The target is the ankyrin repeat-containing protein bda1, from rosids.

Target sequence: MEMLRLKPSFVRKLNPNGLSPIHVALLNRKTQVVRWLLKVDGDLVRVKGREGMTPLHDAAATKDHLDLLDDFLKVCPDSIEDVTIRNETALHVAVKCRKLEAFKRLVKWLQQNKSKNTMLWKRKILNWKNEGGNTVLHVAVSTNQPDASSILFSIIY

Starting minibinder sequence: SVYIALLPKILVIQAQAGKMNPKELIEKLKKIVEKFIKELEKAEDSKANKKLKKLLKKLLKLAEKWKGAPDDDIDVEELEDLLHDIMMVLISDD

In silico complex, binder last:
Amino acid sequence: MEMLRLKPSFVRKLNPNGLSPIHVALLNRKTQVVRWLLKVDGDLVRVKGREGMTPLHDAAATKDHLDLLDDFLKVCPDSIEDVTIRNETALHVAVKCRKLEAFKRLVKWLQQNKSKNTMLWKRKILNWKNEGGNTVLHVAVSTNQPDASSILFSIIY
Amino acid sequence: SVYIALLPKILVIQAQAGKMNPKELIEKLKKIVEKFIKELEKAEDSKANKKLKKLLKKLLKLAEKWKGAPDDDIDVEELEDLLHDIMMVLISDD
């Protein structure tokens, strides 16, 4: 019966509001459910919901999910590369939403990742331009966020 | 309670979905679901509990439908959509 199989994709399906199960679990602050979903499929961190937001972007936009940021990047490091429909990395989202602690966690991860890809990710992510042509440093400086700007200057120069 | 106990079992089914015959999979789900319907009948009738009970009973009906059907007549998307709806109820309650 190789033709007749249930697709495992039902955990990735979006509801009418553009939210997958992991997005809904995040919205409702069901941290244990989020962790159960990640045990099933770590690539769920890369599922795009409404506005192209992944779970990593959602976690970067709020103070409520700081612990999950670390979990997401541990399970699915490639999610650091994902961008929204506005070409925003998770770093752009953290700065745009003025979430300094989320921003610090993401930067710390970029600096401490011992993967062979760390230097490529750091350079690619820090130089990435959003929809308006702005890097994360441009956003931090232009919106007068001196703590985020200082951190970015210290790792770029 | 029911919501915390049922969700992991649905997620185990997701892990098996590509590896198991759908008729075998839905029979496994039927056994799980029958237990939880009994628990929901003991619980107070909240909106979420009523919706969940309705969806679980729909799964039981689907399992009976598939038992008597040839493989060519099985629409696996019906089960996929139903599992999605069950999961969303389990996750969304406050």

All structures and changes in binding described here come from computation, and none has been measured.

The first mutant changes L to F at position 7, in helix 1 of the binder. It comes out ahead of the starting design in the prediction. The leucine lies against V33 and W36 of the target, and the phenylalanine keeps both while also reaching L37. A broad aromatic ring plausibly covers more of this hydrophobic patch. Elsewhere, the backbone of binder I91 gains a hydrogen bond to target N28, and binder Q14 loses touch with target V40. This mutant becomes the template, the leading design on which new substitutions are made and against which they are judged.

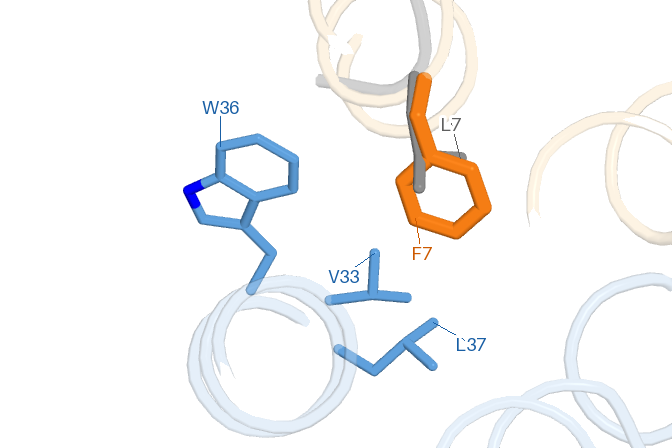
L to F at binder position 7 beside target V33, W36 and L37, with the old side chain in gray, the new one in orange and target residues in blue. Each close-up shows one of several predicted models, with close polar atoms joined by dashes; the description keeps to bonds found in a majority of the models.

Substituting K for L at position 11, one turn along the same helix, is expected to reduce affinity sharply. The leucine rests against target W36 and V40, whereas the lysine keeps only W36. Binder P8 also parts from W36 and binder L25 from target L6, and new contacts at binder Q14 and G18 do not make up the difference. The likely problem is a charged group in a nonpolar setting, where it gives up water without finding a partner. The template keeps L11.

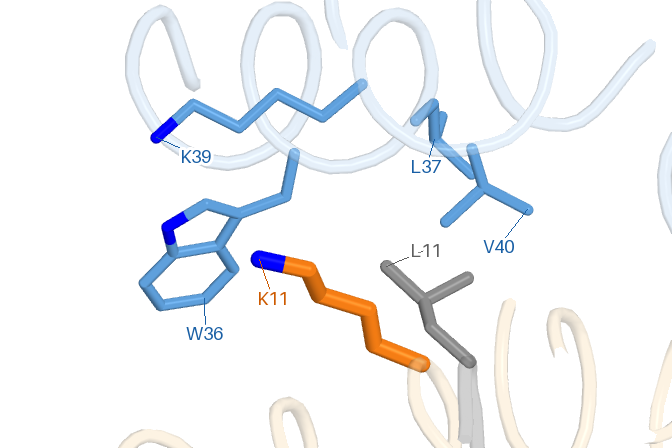
L to K at binder position 11, with target W36, L37, K39 and V40.

Three substitutions arrive together in the next mutant: Y to T at position 3 and G to P at position 18, both in helix 1, and D to N at position 81 in helix 4. The combination is expected to enhance affinity. Y3 has no lasting contact with the target, and the threonine only grazes V33 and W36. The glycine skims target R5 and L6, while the proline sets its ring against target P8. At position 81, a salt bridge to target K13 becomes a hydrogen bond with the same lysine.

Binder I4 also gains contact with target W36, and binder P22 and V76 with target L6, although binder A17 and E80 lose some nonpolar contact. The proline's added surface and rigidity may help, but the gain cannot be assigned to any one substitution. All three pass into the template.

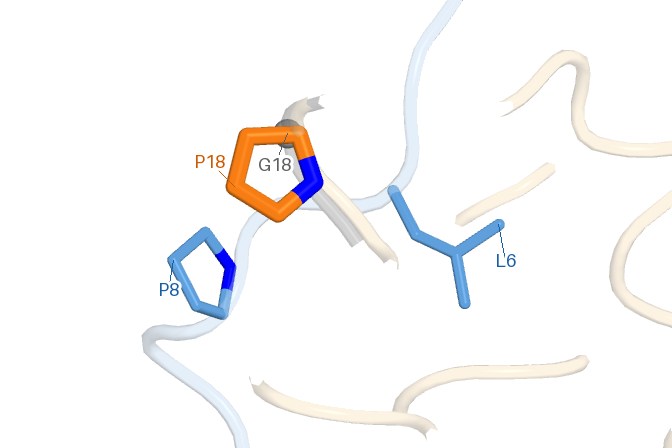
G to P at binder position 18, with target L6 and P8.

With S changed to A at position 92, in the loop that follows helix 4, the mutant falls behind in the prediction. The serine only brushes target V24 and N28, and the alanine only N28. The more telling losses are on either side: the backbone hydrogen bond from binder I91 to target N28, and the salt bridge from binder D93 to target K30. The serine may help hold the tail in a shape that allows both, and it is retained.

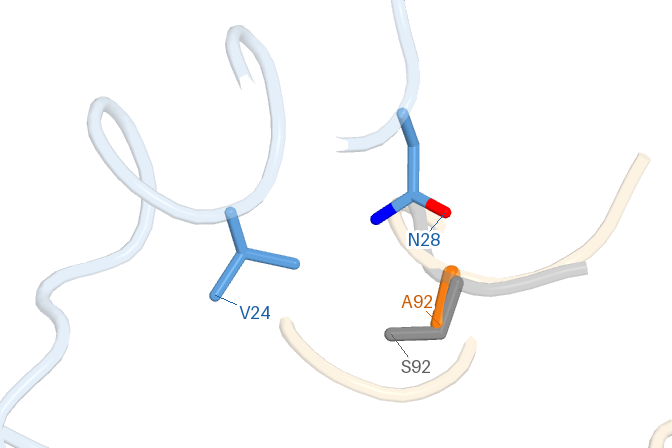
S to A at binder position 92, with target V24 and N28.

Shortening Q to N at position 14, in helix 1, lowers the predicted affinity. The glutamine hydrogen-bonds to the backbone of target P8 and lies along target P8, F10 and V11. Asparagine stays against P8 and F10 but loses both V11 and the hydrogen bond. The two residues carry the same amide, so the difference is probably one of reach, with glutamine's extra methylene placing the amide where it can bond. Q14 stays.

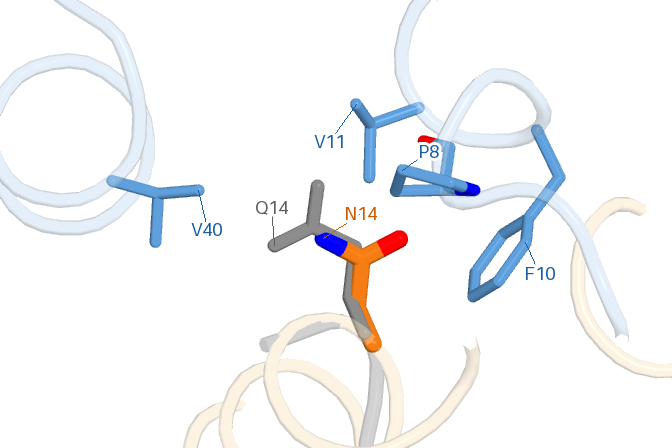
Q to N at binder position 14, with target P8, F10, V11 and V40.

A change of F to V at position 7 leaves the predicted affinity about where it is. Valine touches target V33 and W36 but falls short of L37. Its neighbors appear to compensate, as binder L11 takes up L37 and binder I4 shifts from W36 to V33. Farther off, binder E80 moves its hydrogen bond from the backbone of target K7 to that of S9. The patch can apparently be covered in more than one way, so a large ring is not essential. With no clear gain, the template keeps F7.

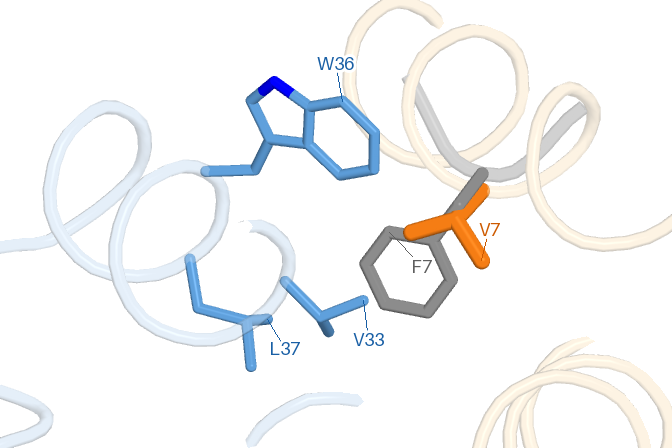
F to V at binder position 7, with target V33, W36 and L37.

The next mutant combines M to Q at position 20, in the loop after helix 1, W to E at position 66 in helix 3, and S to Q at position 92. It comes out behind the template in the prediction. M20 makes a backbone hydrogen bond to target R5, whereas Q20 only grazes L4 and R5, and binder P18 now bonds to R5 instead. Q92 settles against target V24, but the bond from binder I91 to target N28 disappears, as it does with alanine at 92. Neither residue at position 66 keeps contact with the target, so any effect there is probably on the binder's own fold. The three effects cannot be separated, and none of the substitutions is kept.

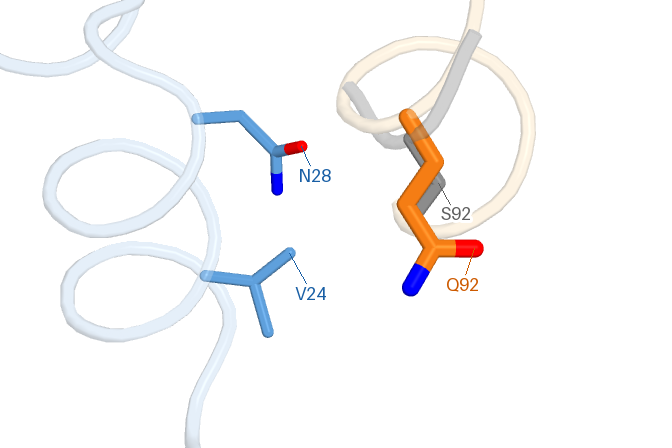
S to Q at binder position 92, with target V24 and N28.

Returning F to L at position 7 is expected to reduce affinity, in agreement with the first comparison of these residues. The leucine holds target V33 and W36 and gives up L37, which binder L11 picks up. The hydrogen bond from binder I91 to target N28 is lost as well. Size alone cannot be the reason, since the smaller valine also misses L37 and yet matches phenylalanine. The local contacts do not explain why leucine fares worse than valine. F7 remains.

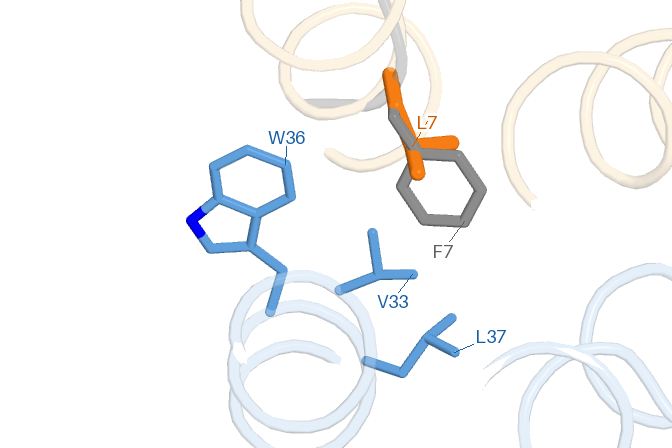
F to L at binder position 7, with target V33, W36 and L37.

Replacing P with K at position 8, in helix 1 of the binder, puts the mutant far behind in the prediction. Both residues lie against target W36, and the losses appear at a distance, where binder P22 leaves target L6 and binder I91 leaves target A25. These changes hardly account for so large a drop. Proline's compact ring may suit the flat tryptophan better than a flexible, charged chain does, or it may set the local shape of the helix. The proline is kept.

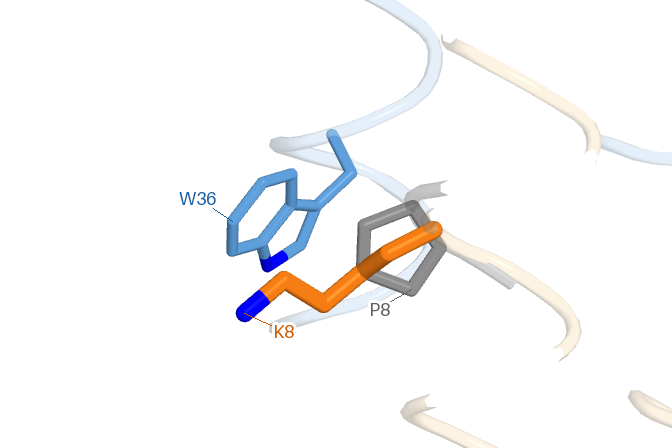
P to K at binder position 8, with target W36.

Enlarging A to W at position 17, near the end of helix 1, makes no clear difference to predicted affinity. The alanine touches target L6, while the tryptophan spreads over target L4, P8 and F10. Against this gain, binder Q14 loses its hydrogen bond to the backbone of target P8, binder P18 loses contact with that residue, and binder P22 leaves target L6. The large ring seems to win its surface at its neighbors' expense, and the template keeps A17.

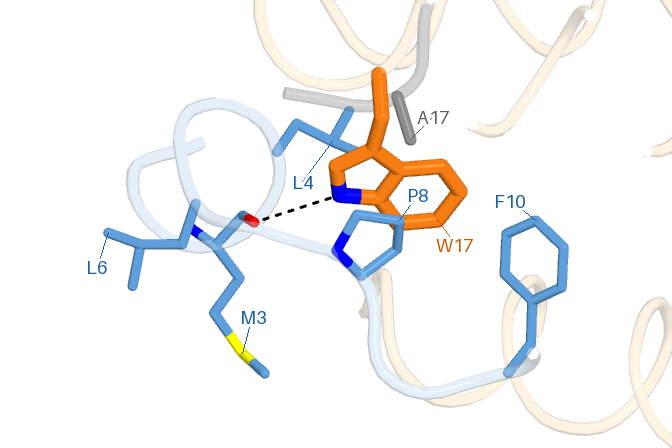
A to W at binder position 17, with target M3, L4, L6, P8 and F10.

Changing L to E at position 11 brings a steep fall in predicted affinity. The leucine sits against target W36 and V40, but the glutamate mutant yields no reliable bound arrangement, so its contacts cannot be described. Charges of both signs have now fared very poorly here, which suggests that the site needs a nonpolar side chain. L11 stays in place.

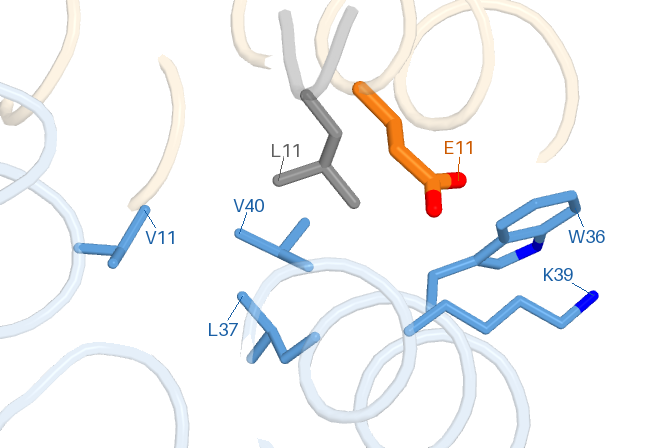
L to E at binder position 11, with target V11, W36, L37, K39 and V40.

A mutant with E changed to I at position 80, in helix 4, trails the template in the prediction. The glutamate lies against target L6 and F10 and hydrogen-bonds to the backbone of target K7. Isoleucine preserves the nonpolar contacts but has no group to make that bond. Binder P22 and L79 also lose target L6, and binder P18 loses target P8. Glutamate probably suits this spot because its carbon stem meets hydrophobic side chains while its tip anchors the target's loop. It is retained.

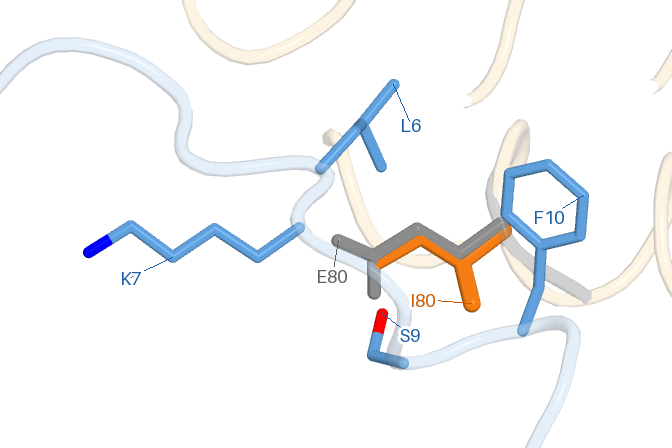
E to I at binder position 80, with target L6, K7, S9 and F10.

Another mutant carries P to T at position 8, P to D at position 22 in helix 2, and M to F at position 87 in helix 4. Together they are expected to reduce affinity greatly. T8 still meets target W36. D22 gives up the proline's contact with target L4 but stays beside L6, bonds to its backbone and forms a salt bridge with target R5. F87 keeps target F10 and V11 but loses P21, which the flexible methionine reaches. Binder Q14, A17 and P18 lose contacts too. No single culprit can be named, but attractive new polar bonds evidently do not guarantee a better prediction. The template is unchanged.

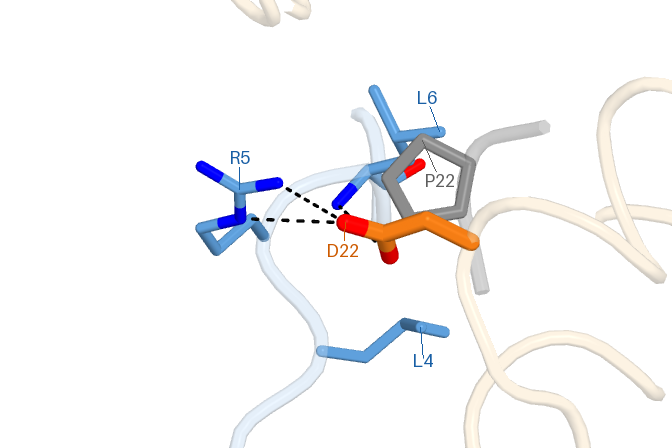
P to D at binder position 22, with target L4, R5 and L6.

Exchanging I for its isomer, L, at position 91 at the end of helix 4 moves the mutant ahead in the prediction. The isoleucine contacts target P21, V24, A25 and V33, and its backbone bonds to target N28. Leucine preserves all of this and adds target K30. It branches one carbon farther from the backbone, which may let it fill the site more fully, and it is also generally more comfortable in a helix. Elsewhere, binder E80 gains contact with target K7 and binder P22 loses target L6. L91 joins the template.

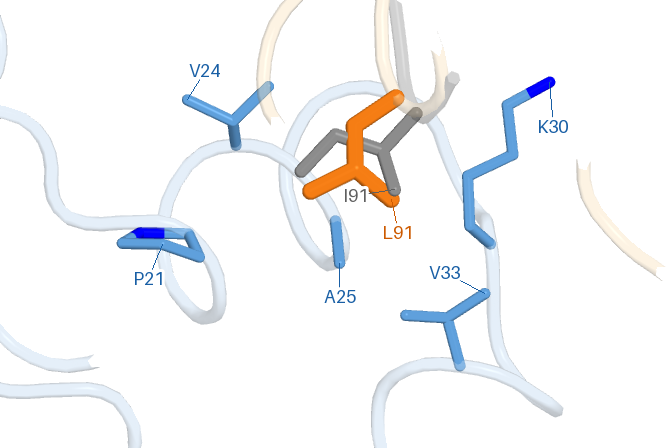
I to L at binder position 91, with target P21, V24, A25, K30 and V33.

Combining P to Q at position 8, E to A at position 39 in helix 2, and L to I at position 91 leaves the mutant far behind in the prediction. Q8 makes only glancing contact with target W36, and position 39 has no lasting target contact with either residue. I91 keeps target P21, V24 and V33 but loses A25, K30 and the bond to N28. Undoing the favorable leucine probably contributes, and removing the proline may add to the cost, though their shares are unknown. None of the three is carried forward.

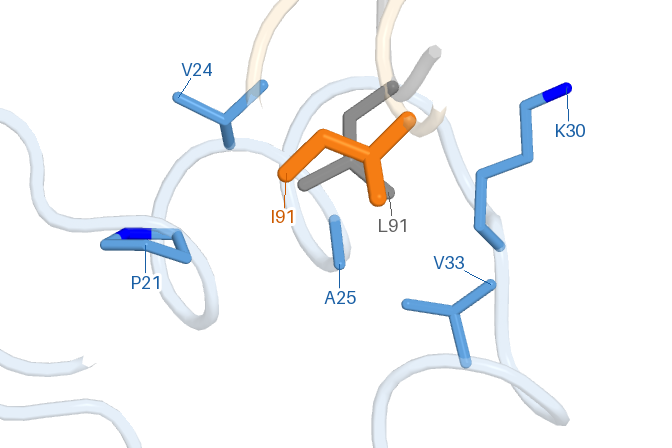
L to I at binder position 91, with target P21, V24, A25, K30 and V33.

The substitution of L to S at position 29, in helix 2, is expected to weaken binding severely. Neither residue holds a contact with the target, yet binder P18 loses target P8 and binder L91 loses target K30. The leucine may belong to the hydrophobic core that keeps the binder's helices in register, in which case a small polar serine would leave a cavity and loosen the binding face. The template keeps L29.

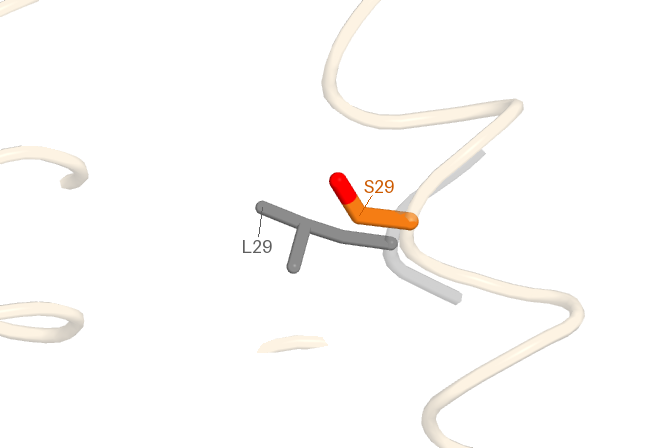
L to S at binder position 29, with no target residue near enough to be shown.

A further mutant changes P to Q at position 8, E to G at position 80 and S to A at position 92. Its predicted affinity drops by a wide margin. Q8 lies against target W36 this time, and A92 skims target N28 and K30 much as the serine does. The clearest local loss is at position 80, where glycine only brushes target L6 and F10 and gives up the contact and hydrogen bond with K7. Glycine also tends to destabilize helices. Each of these positions has suffered from a single substitution before, so the cost may be shared, and the template stays as it is.

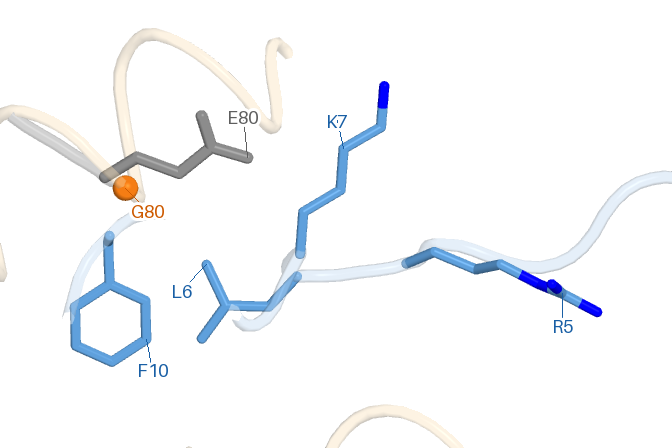
E to G at binder position 80, with target R5, L6, K7 and F10.

Reversing a charge, K to E at position 9 in helix 1, sets the mutant behind in the prediction. Neither side chain has a persistent contact with the target. Even so, binder Q14 loses its hydrogen bond to the backbone of target P8, and binder E80 loses its nonpolar contact with target K7. The target segment is rich in lysine and arginine, so simple repulsion is an unlikely cause, and a shift within the binder is possible. The contacts leave the reason open, and K9 is kept.

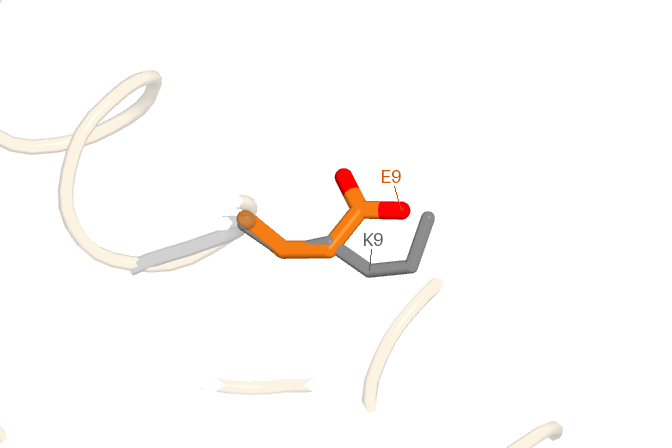
K to E at binder position 9, with no target residue near enough to be shown.

The best design overall is the template as it now stands, with Y to T at position 3, L to F at 7, G to P at 18, D to N at 81 and I to L at 91. It comes out far ahead of the starting design in the prediction, and its interface is modelled with confidence.

Final sequence: SVTIALFPKILVIQAQAPKMNPKELIEKLKKIVEKFIKELEKAEDSKANKKLKKLLKKLLKLAEKWKGAPDDDIDVEELENLLHDIMMVLLSDD

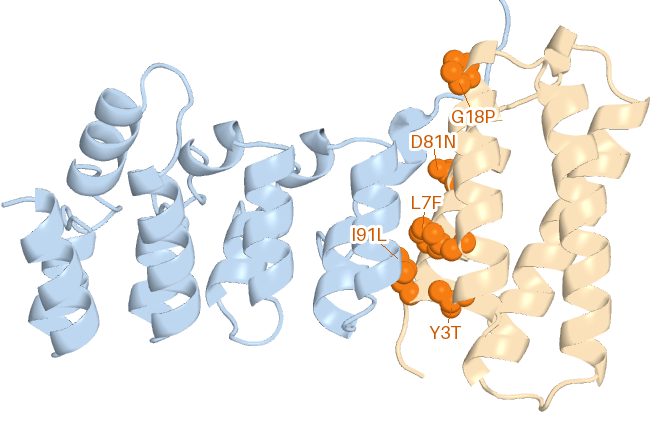
The whole final complex, with the target in pale blue, the binder in pale orange and the side chains that differ from the start as orange spheres.

For this target, the predictions favor a largely hydrophobic face built from helices 1 and 4 and secured by a few well-placed hydrogen bonds. Against target V33, W36, L37 and V40, they favor phenylalanine or valine at binder position 7, proline at 8 and leucine at 11. Along the target's segment from L4 to V11, they favor polar side chains long enough to reach its backbone, glutamine at 14 and glutamate at 80. At the end of helix 4, leucine is preferred to isoleucine at 91, among target P21, V24, A25, K30 and V33, with serine beside it at 92.

Binder L83, H84, M87 and M88 cover the middle of the modelled interface, around target F10, K13, N15 and P21, though none is tested alone. T3, P18 and N81 are favored only as a group. The changes to avoid, by these predictions, are a charge at position 11, loss of the proline at 8, a shorter amide at 14 and loss of the hydrogen-bonding tip at 80. Extra bulk at 17 brings no predicted gain. Residues away from the target also deserve care, since the predictions favor leucine over serine at 29 and lysine over glutamate at 9.